Student: The target is the DNA replication/recombination mediator RecO N-terminal domain-containing protein from Nitrospinaceae.

Target sequence: MALYKTRAIVLKSINLSESDRLVTFLTENSGKIKCVAKGARKVKNQFWGSLEPMSQVNLIYFGKENQNLYRLNQADIIDSSQLSAKILKKFIKEYIFWS

Starting binder sequence: SPEVMRAFKKALKKIIKLAEDDKITDPKLNKMLFNAMRRLMRKMGRDDQSDSTMKSFISAVKEIAANV

Tutor: All the structures and binding effects we discuss are computed, not measured.

Student: In the binder's first helix, Ile16 rests against target Ile96. Does I16L compromise binding relative to the starting design?

Tutor: No, it's a predicted improvement, and this becomes the working design. Leu16 meets target Ile92 and Tyr95. Moving the side chain's branch outward probably suits that hydrophobic surface.

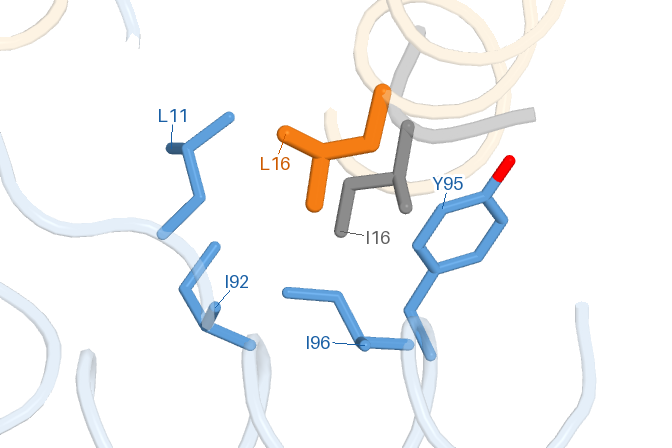
I16L near target Leu11, Ile92, Tyr95 and Ile96, with the old side chain gray, the new one orange and target residues blue. The close-ups each come from a single predicted structure, whose polar contacts are dashed; the text counts only contacts that most of the models share.

Student: Lys9, in the same helix, lies against target Phe91. With K9V, is binding predicted to drop?

Tutor: No, it's predicted to stay about level, so Lys9 stays. Val9 contacts target Tyr95 and Ile96. Binder Lys13 also reaches Ile96, while binder Met41 leaves target Gln56. These shifts may cancel out.

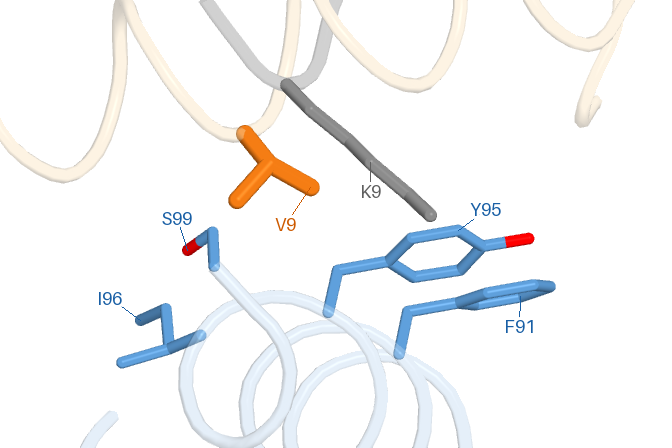
K9V with target Phe91, Tyr95, Ile96 and Ser99.

Student: Further along that helix, Lys17 only grazes target Tyr95. How would you describe the impact of K17Y on binding?

Tutor: Strongly negative, most likely. No reliable bound arrangement emerges, and lysine's faint contact doesn't explain so large a loss.

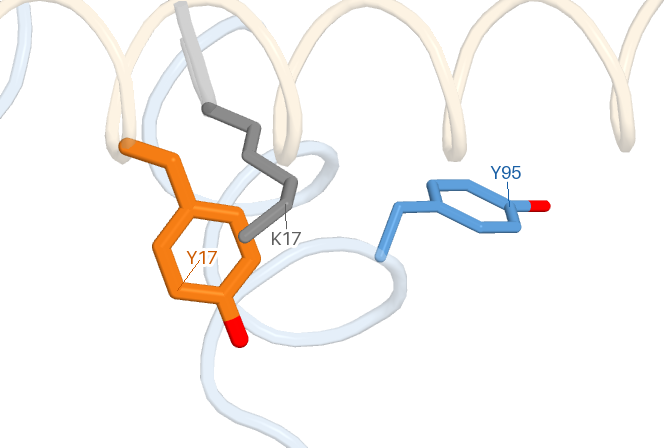
K17Y beside target Tyr95.

Student: Binder Lys13 and Leu16 both touch target Tyr95, and Leu16 also meets target Ile92. Describe how K13R+L16I binds compared with the working design.

Tutor: It's predicted to bind more weakly. Arg13 only brushes Tyr95, and Ile16 keeps Tyr95 but loses Ile92. That fits the earlier preference for leucine, though the arginine's share is unclear.

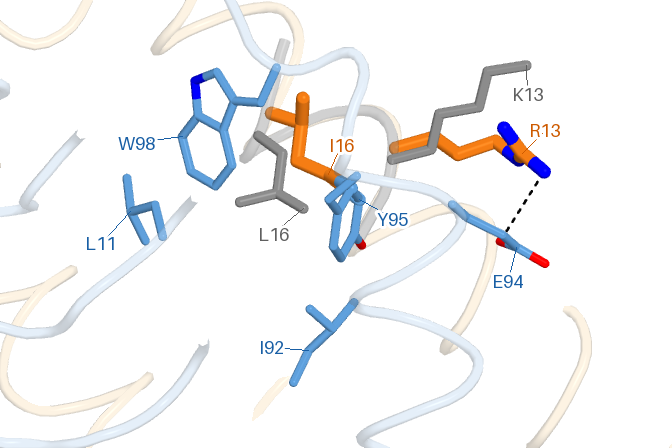
K13R+L16I with target Leu11, Ile92, Glu94, Tyr95 and Trp98.

Student: Phe34, in the binder's second helix, nestles among target Arg7, Ala8, Ile9, Leu26, Thr27 and Glu28. Does the F34M variant bind less well?

Tutor: Yes, far less well in the prediction, which cannot place the binder with confidence. Methionine is hydrophobic, but its flexible chain probably cannot cover these strands as a broad, flat ring does.

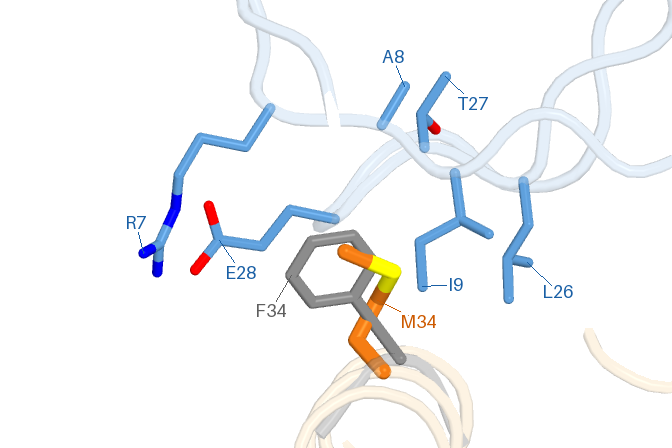
F34M laid onto the earlier pose, with target Arg7, Ala8, Ile9, Leu26, Thr27 and Glu28.

Student: Gln49, in a binder loop, lightly touches target Ile87. Does Q49L compromise binding?

Tutor: Yes, it's predicted to, and the binding geometry becomes uncertain. Leucine beside isoleucine sounds attractive, but this loop position may prefer a polar side chain.

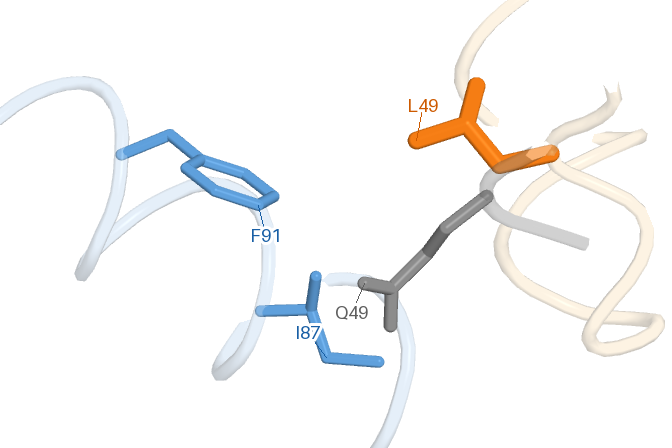
Q49L with target Ile87 and Phe91.

Student: Return to binder Phe34, lying across the target strands that carry Ile9 and Leu26. Assume F34R is introduced. Is binding predicted to drop?

Tutor: Yes, sharply, with no dependable pose. Arginine removes the ring and would put a positive charge near target Arg7, and either could be costly.

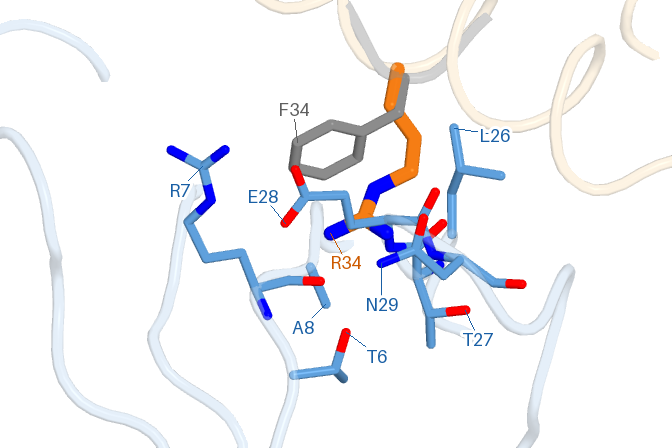
F34R laid onto the earlier pose, near target Arg7, Ala8, Leu26, Thr27 and Glu28.

Student: Leu40, in the binder's second helix, leans on target Leu88. What impact does L40I have on binding?

Tutor: Negligible, most likely, so the working design keeps leucine. Ile40 scarcely reaches Leu88 in the model, which suggests that close packing here matters little.

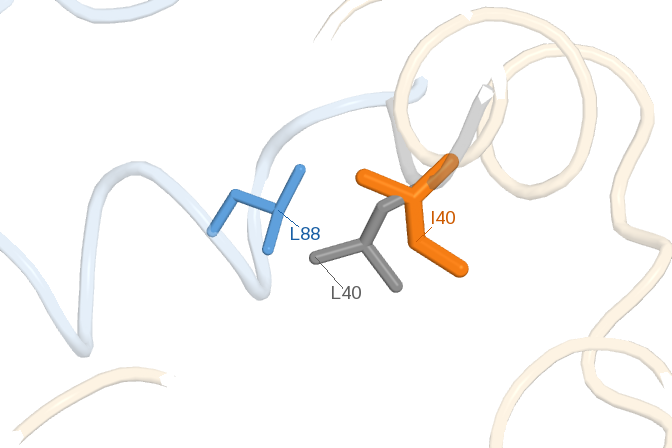
L40I beside target Leu88.

Student: Binder Gln49 skims target Ile87, while Ser52, in the binder's third helix, has no lasting target contact. How does Q49L+S52D bind compared with the working design?

Tutor: Far more weakly, by prediction, and without a trustworthy pose. Q49L alone costs less, so Asp52 probably adds to the damage, though the contacts don't show how.

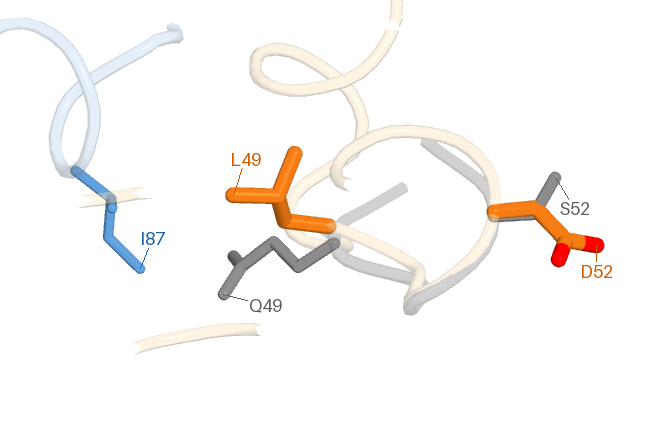
Q49L+S52D laid onto the earlier pose, with target Ile87.

Student: Asp22, in a binder loop, forms a salt bridge with target Lys32. Does the D22P variant bind less well?

Tutor: Yes, that's the prediction, and its placement is unresolved. Proline cannot pair with lysine's charge, and its ring may also force the loop out of shape.

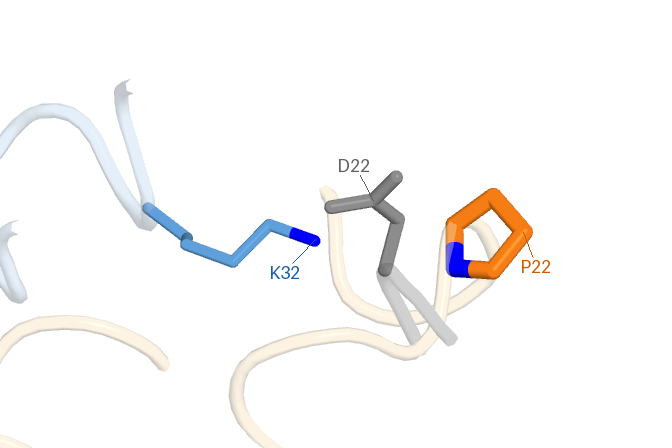
D22P laid onto the earlier pose, with target Lys32.

Student: Arg42, in the binder's second helix, makes only glancing contact with target Gln56 and Asp79. Does R42N compromise binding?

Tutor: No, it's a computed improvement, and it joins the working design. Asn42 hydrogen-bonds to Gln56. The short amide seems better placed for that partner than the long arginine.

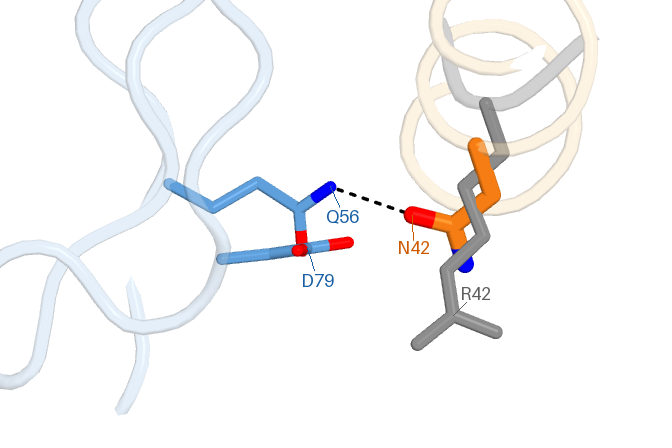
R42N with target Gln56 and Asp79.

Student: Binder Gln49 now sits against target Ile87. If Q49M is introduced, is binding predicted to drop?

Tutor: Yes, it is. Met49 finds no stable target contact. Binder Glu20 gains target Trp98 and binder Met44 gains target Phe91, but binder Met5 and Lys9 both lose Phe91. With leucine also unfavorable, glutamine's polar tip may help position this loop.

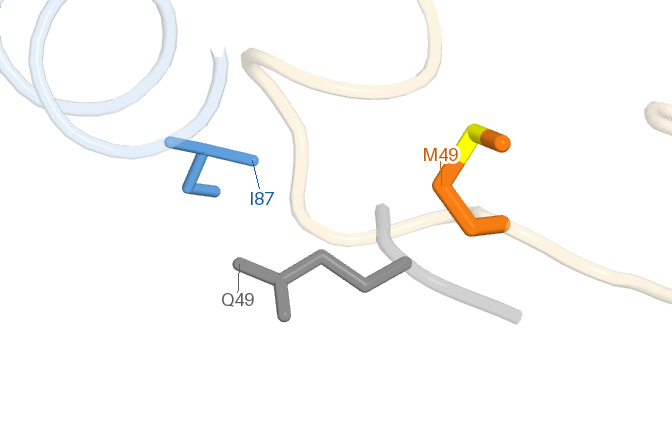
Q49M beside target Ile87.

Student: Glu20, in the binder's first helix, has a backbone hydrogen bond with target Lys32. How would you describe the impact of E20Q?

Tutor: Negative, most likely. In the model, Gln20 hydrogen-bonds to target Ser99 and binder Leu16 gains target Trp98. However, binder Ala19, Phe34 and Met37 lose target Lys32, Leu26 and Met54, respectively. Removing the charge may shift how the binder sits.

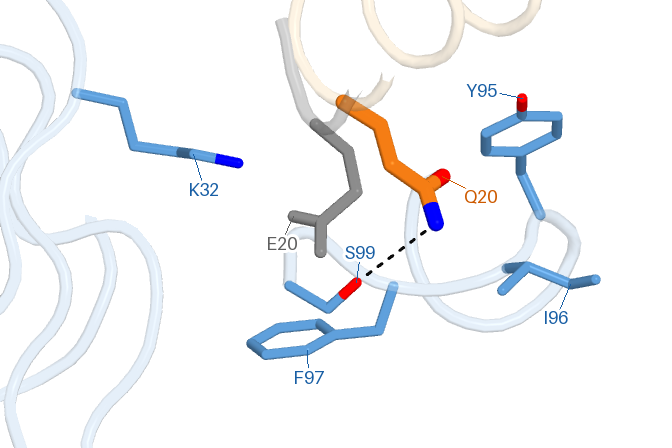
E20Q with target Lys32, Tyr95, Ile96, Phe97 and Ser99.

Student: Its neighbor Ala19 also has a backbone hydrogen bond with target Lys32. Describe how the A19I variant binds compared with the working design.

Tutor: It's expected to bind more tightly, and the substitution is carried forward. Ile19 keeps that bond, and binder Glu20 gains contact with target Phe97. The larger hydrophobic side chain may help seat this end of the helix.

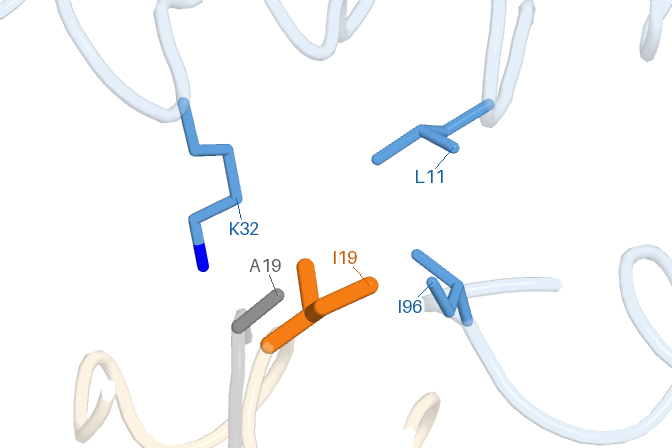
A19I with target Leu11, Lys32 and Ile96.

Student: Neither Pro2, in the binder's first helix, nor Asp47, in a binder loop, consistently touches the target. Does P2S+D47G bind less well?

Tutor: No, it's predicted to bind better, and both enter the working design. Neither new residue holds a target contact. Elsewhere, binder Lys17 gains a backbone hydrogen bond with target Tyr95, binder Ile19 settles against target Lys32, and binder Glu20 leaves target Phe97. The benefit looks indirect and can't be assigned to either substitution.

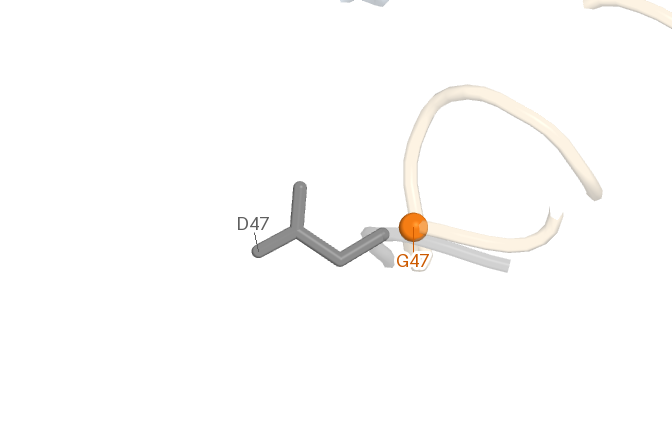
D47G, with no target residue near enough to draw.

Student: Binder Phe34 still covers the target patch from Arg7 to Ile9 and Leu26 to Glu28. Does F34H compromise binding?

Tutor: Yes, severely in the prediction, leaving no convincing pose. Histidine is aromatic but smaller and more polar, so a ring alone seems insufficient.

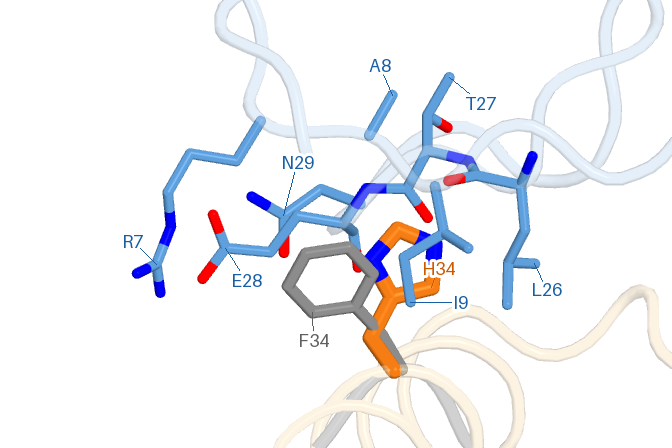
F34H laid onto the earlier pose, near target Arg7, Ala8, Ile9, Leu26, Thr27 and Glu28.

Student: Assume F34V is introduced on that same patch instead. Is binding predicted to drop?

Tutor: Yes, steeply. Val34 retains only target Leu26 and Glu28. Binder Met44 gains target Leu88, but binder Asn30 loses its hydrogen bond to the backbone of target Gly31, and binder Lys31 loses its salt bridge with Glu28. Valine appears too short to span the patch.

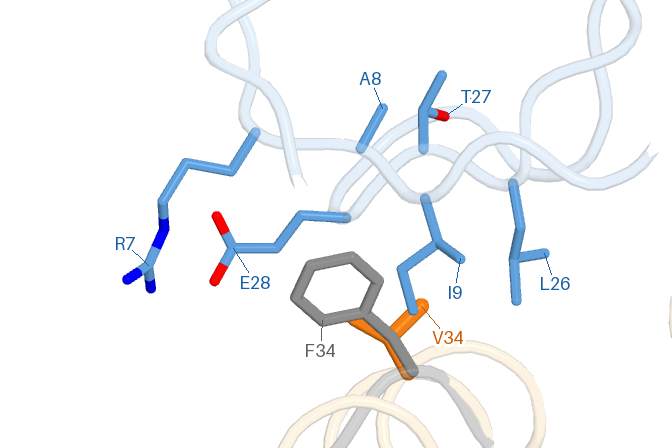
F34V with target Arg7, Ala8, Ile9, Leu26, Thr27 and Glu28.

Student: Met41, in the binder's second helix, fits among target Ile9, Met54, Gln56 and Leu88. What is the predicted impact of M41R?

Tutor: Negligible, most likely, so methionine stays. Arg41 lies against Met54 and hydrogen-bonds to its backbone. Binder Arg38 and Asn42 lose their hydrogen bonds to Gln56, though Arg38 now rests against it, and binder Leu12 leaves Leu88. The new contacts may offset those losses.

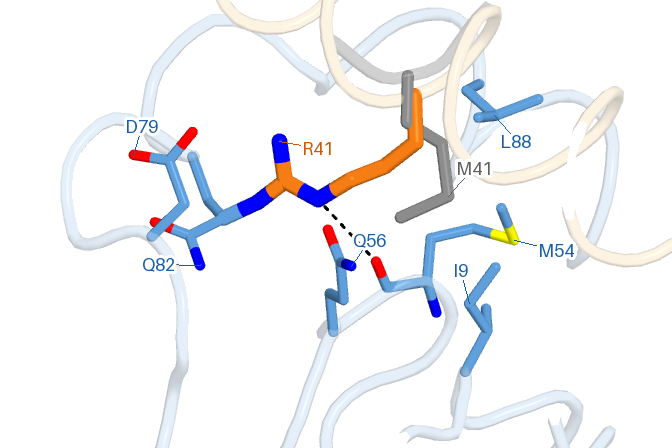
M41R with target Ile9, Met54, Gln56, Asp79, Gln82 and Leu88.

Student: In that helix, Asn30 hydrogen-bonds to the backbone of target Thr27, Glu28 and Gly31, beside the patch under binder Phe34. Does N30T+F34S bind less well than the working design?

Tutor: Yes, it's predicted to bind far less well, with no credible pose. Losing the ring could be enough, judging by the other Phe34 variants, so the effect of Thr30 remains unknown.

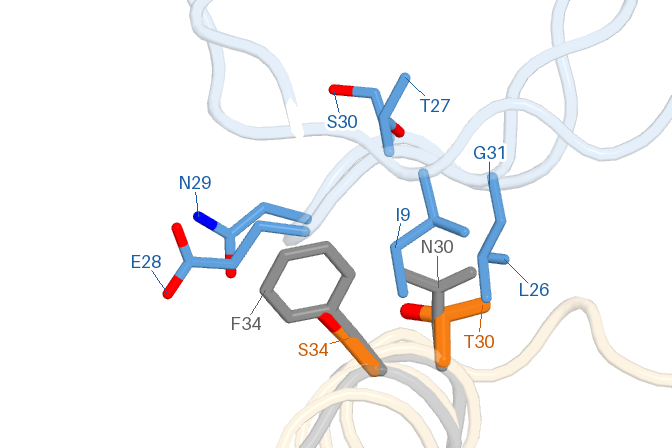
N30T+F34S laid onto the earlier pose, near target Ile9, Leu26, Thr27, Glu28 and Gly31.

Student: Which design comes out best overall?

Tutor: The one carrying P2S+I16L+A19I+R42N+D47G. It's predicted to bind far better than the start, with a confidently modelled interface.

Its sequence: SSEVMRAFKKALKKILKLIEDDKITDPKLNKMLFNAMRRLMNKMGRGDQSDSTMKSFISAVKEIAANV

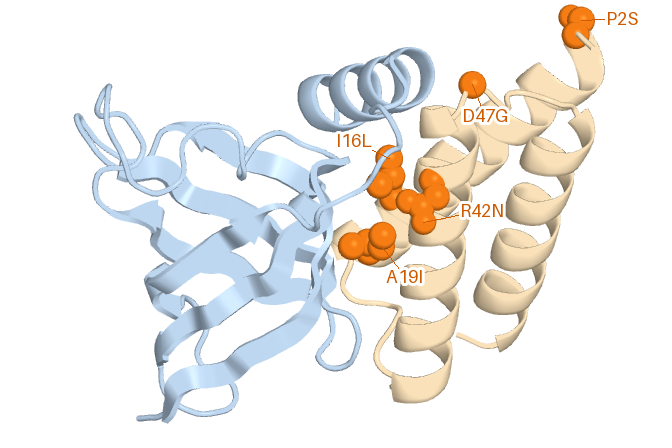
The whole final complex, with the target pale blue, the binder pale orange and side chains that differ from the start as orange spheres.

Student: What does this target want from a binder?

Tutor: Most clearly, the predictions favor phenylalanine at binder position 34, spanning the target strands around Ile9 and Leu26. Nearby, binder Asn30 bonds to the target backbone, and binder Lys31 and Asp22 pair with the opposite charges of target Glu28 and Lys32.

The target's helical surface, from Ile87 to Tyr95, meets hydrophobic binder residues including Met5, Phe8, Leu12 and Leu16. Along the binder, the predictions favor leucine over isoleucine at 16, isoleucine over alanine at 19, and a short amide at 42 to bond with target Gln56. Binder Ser2 and Gly47 are supported only as a pair, while positions 9, 40 and 41 tolerate the substitutions tried.

The predictions argue against tyrosine at binder position 17, glutamine at 20, proline at 22, and leucine or methionine at 49. Above all, they disfavor smaller, more flexible or more polar replacements for Phe34.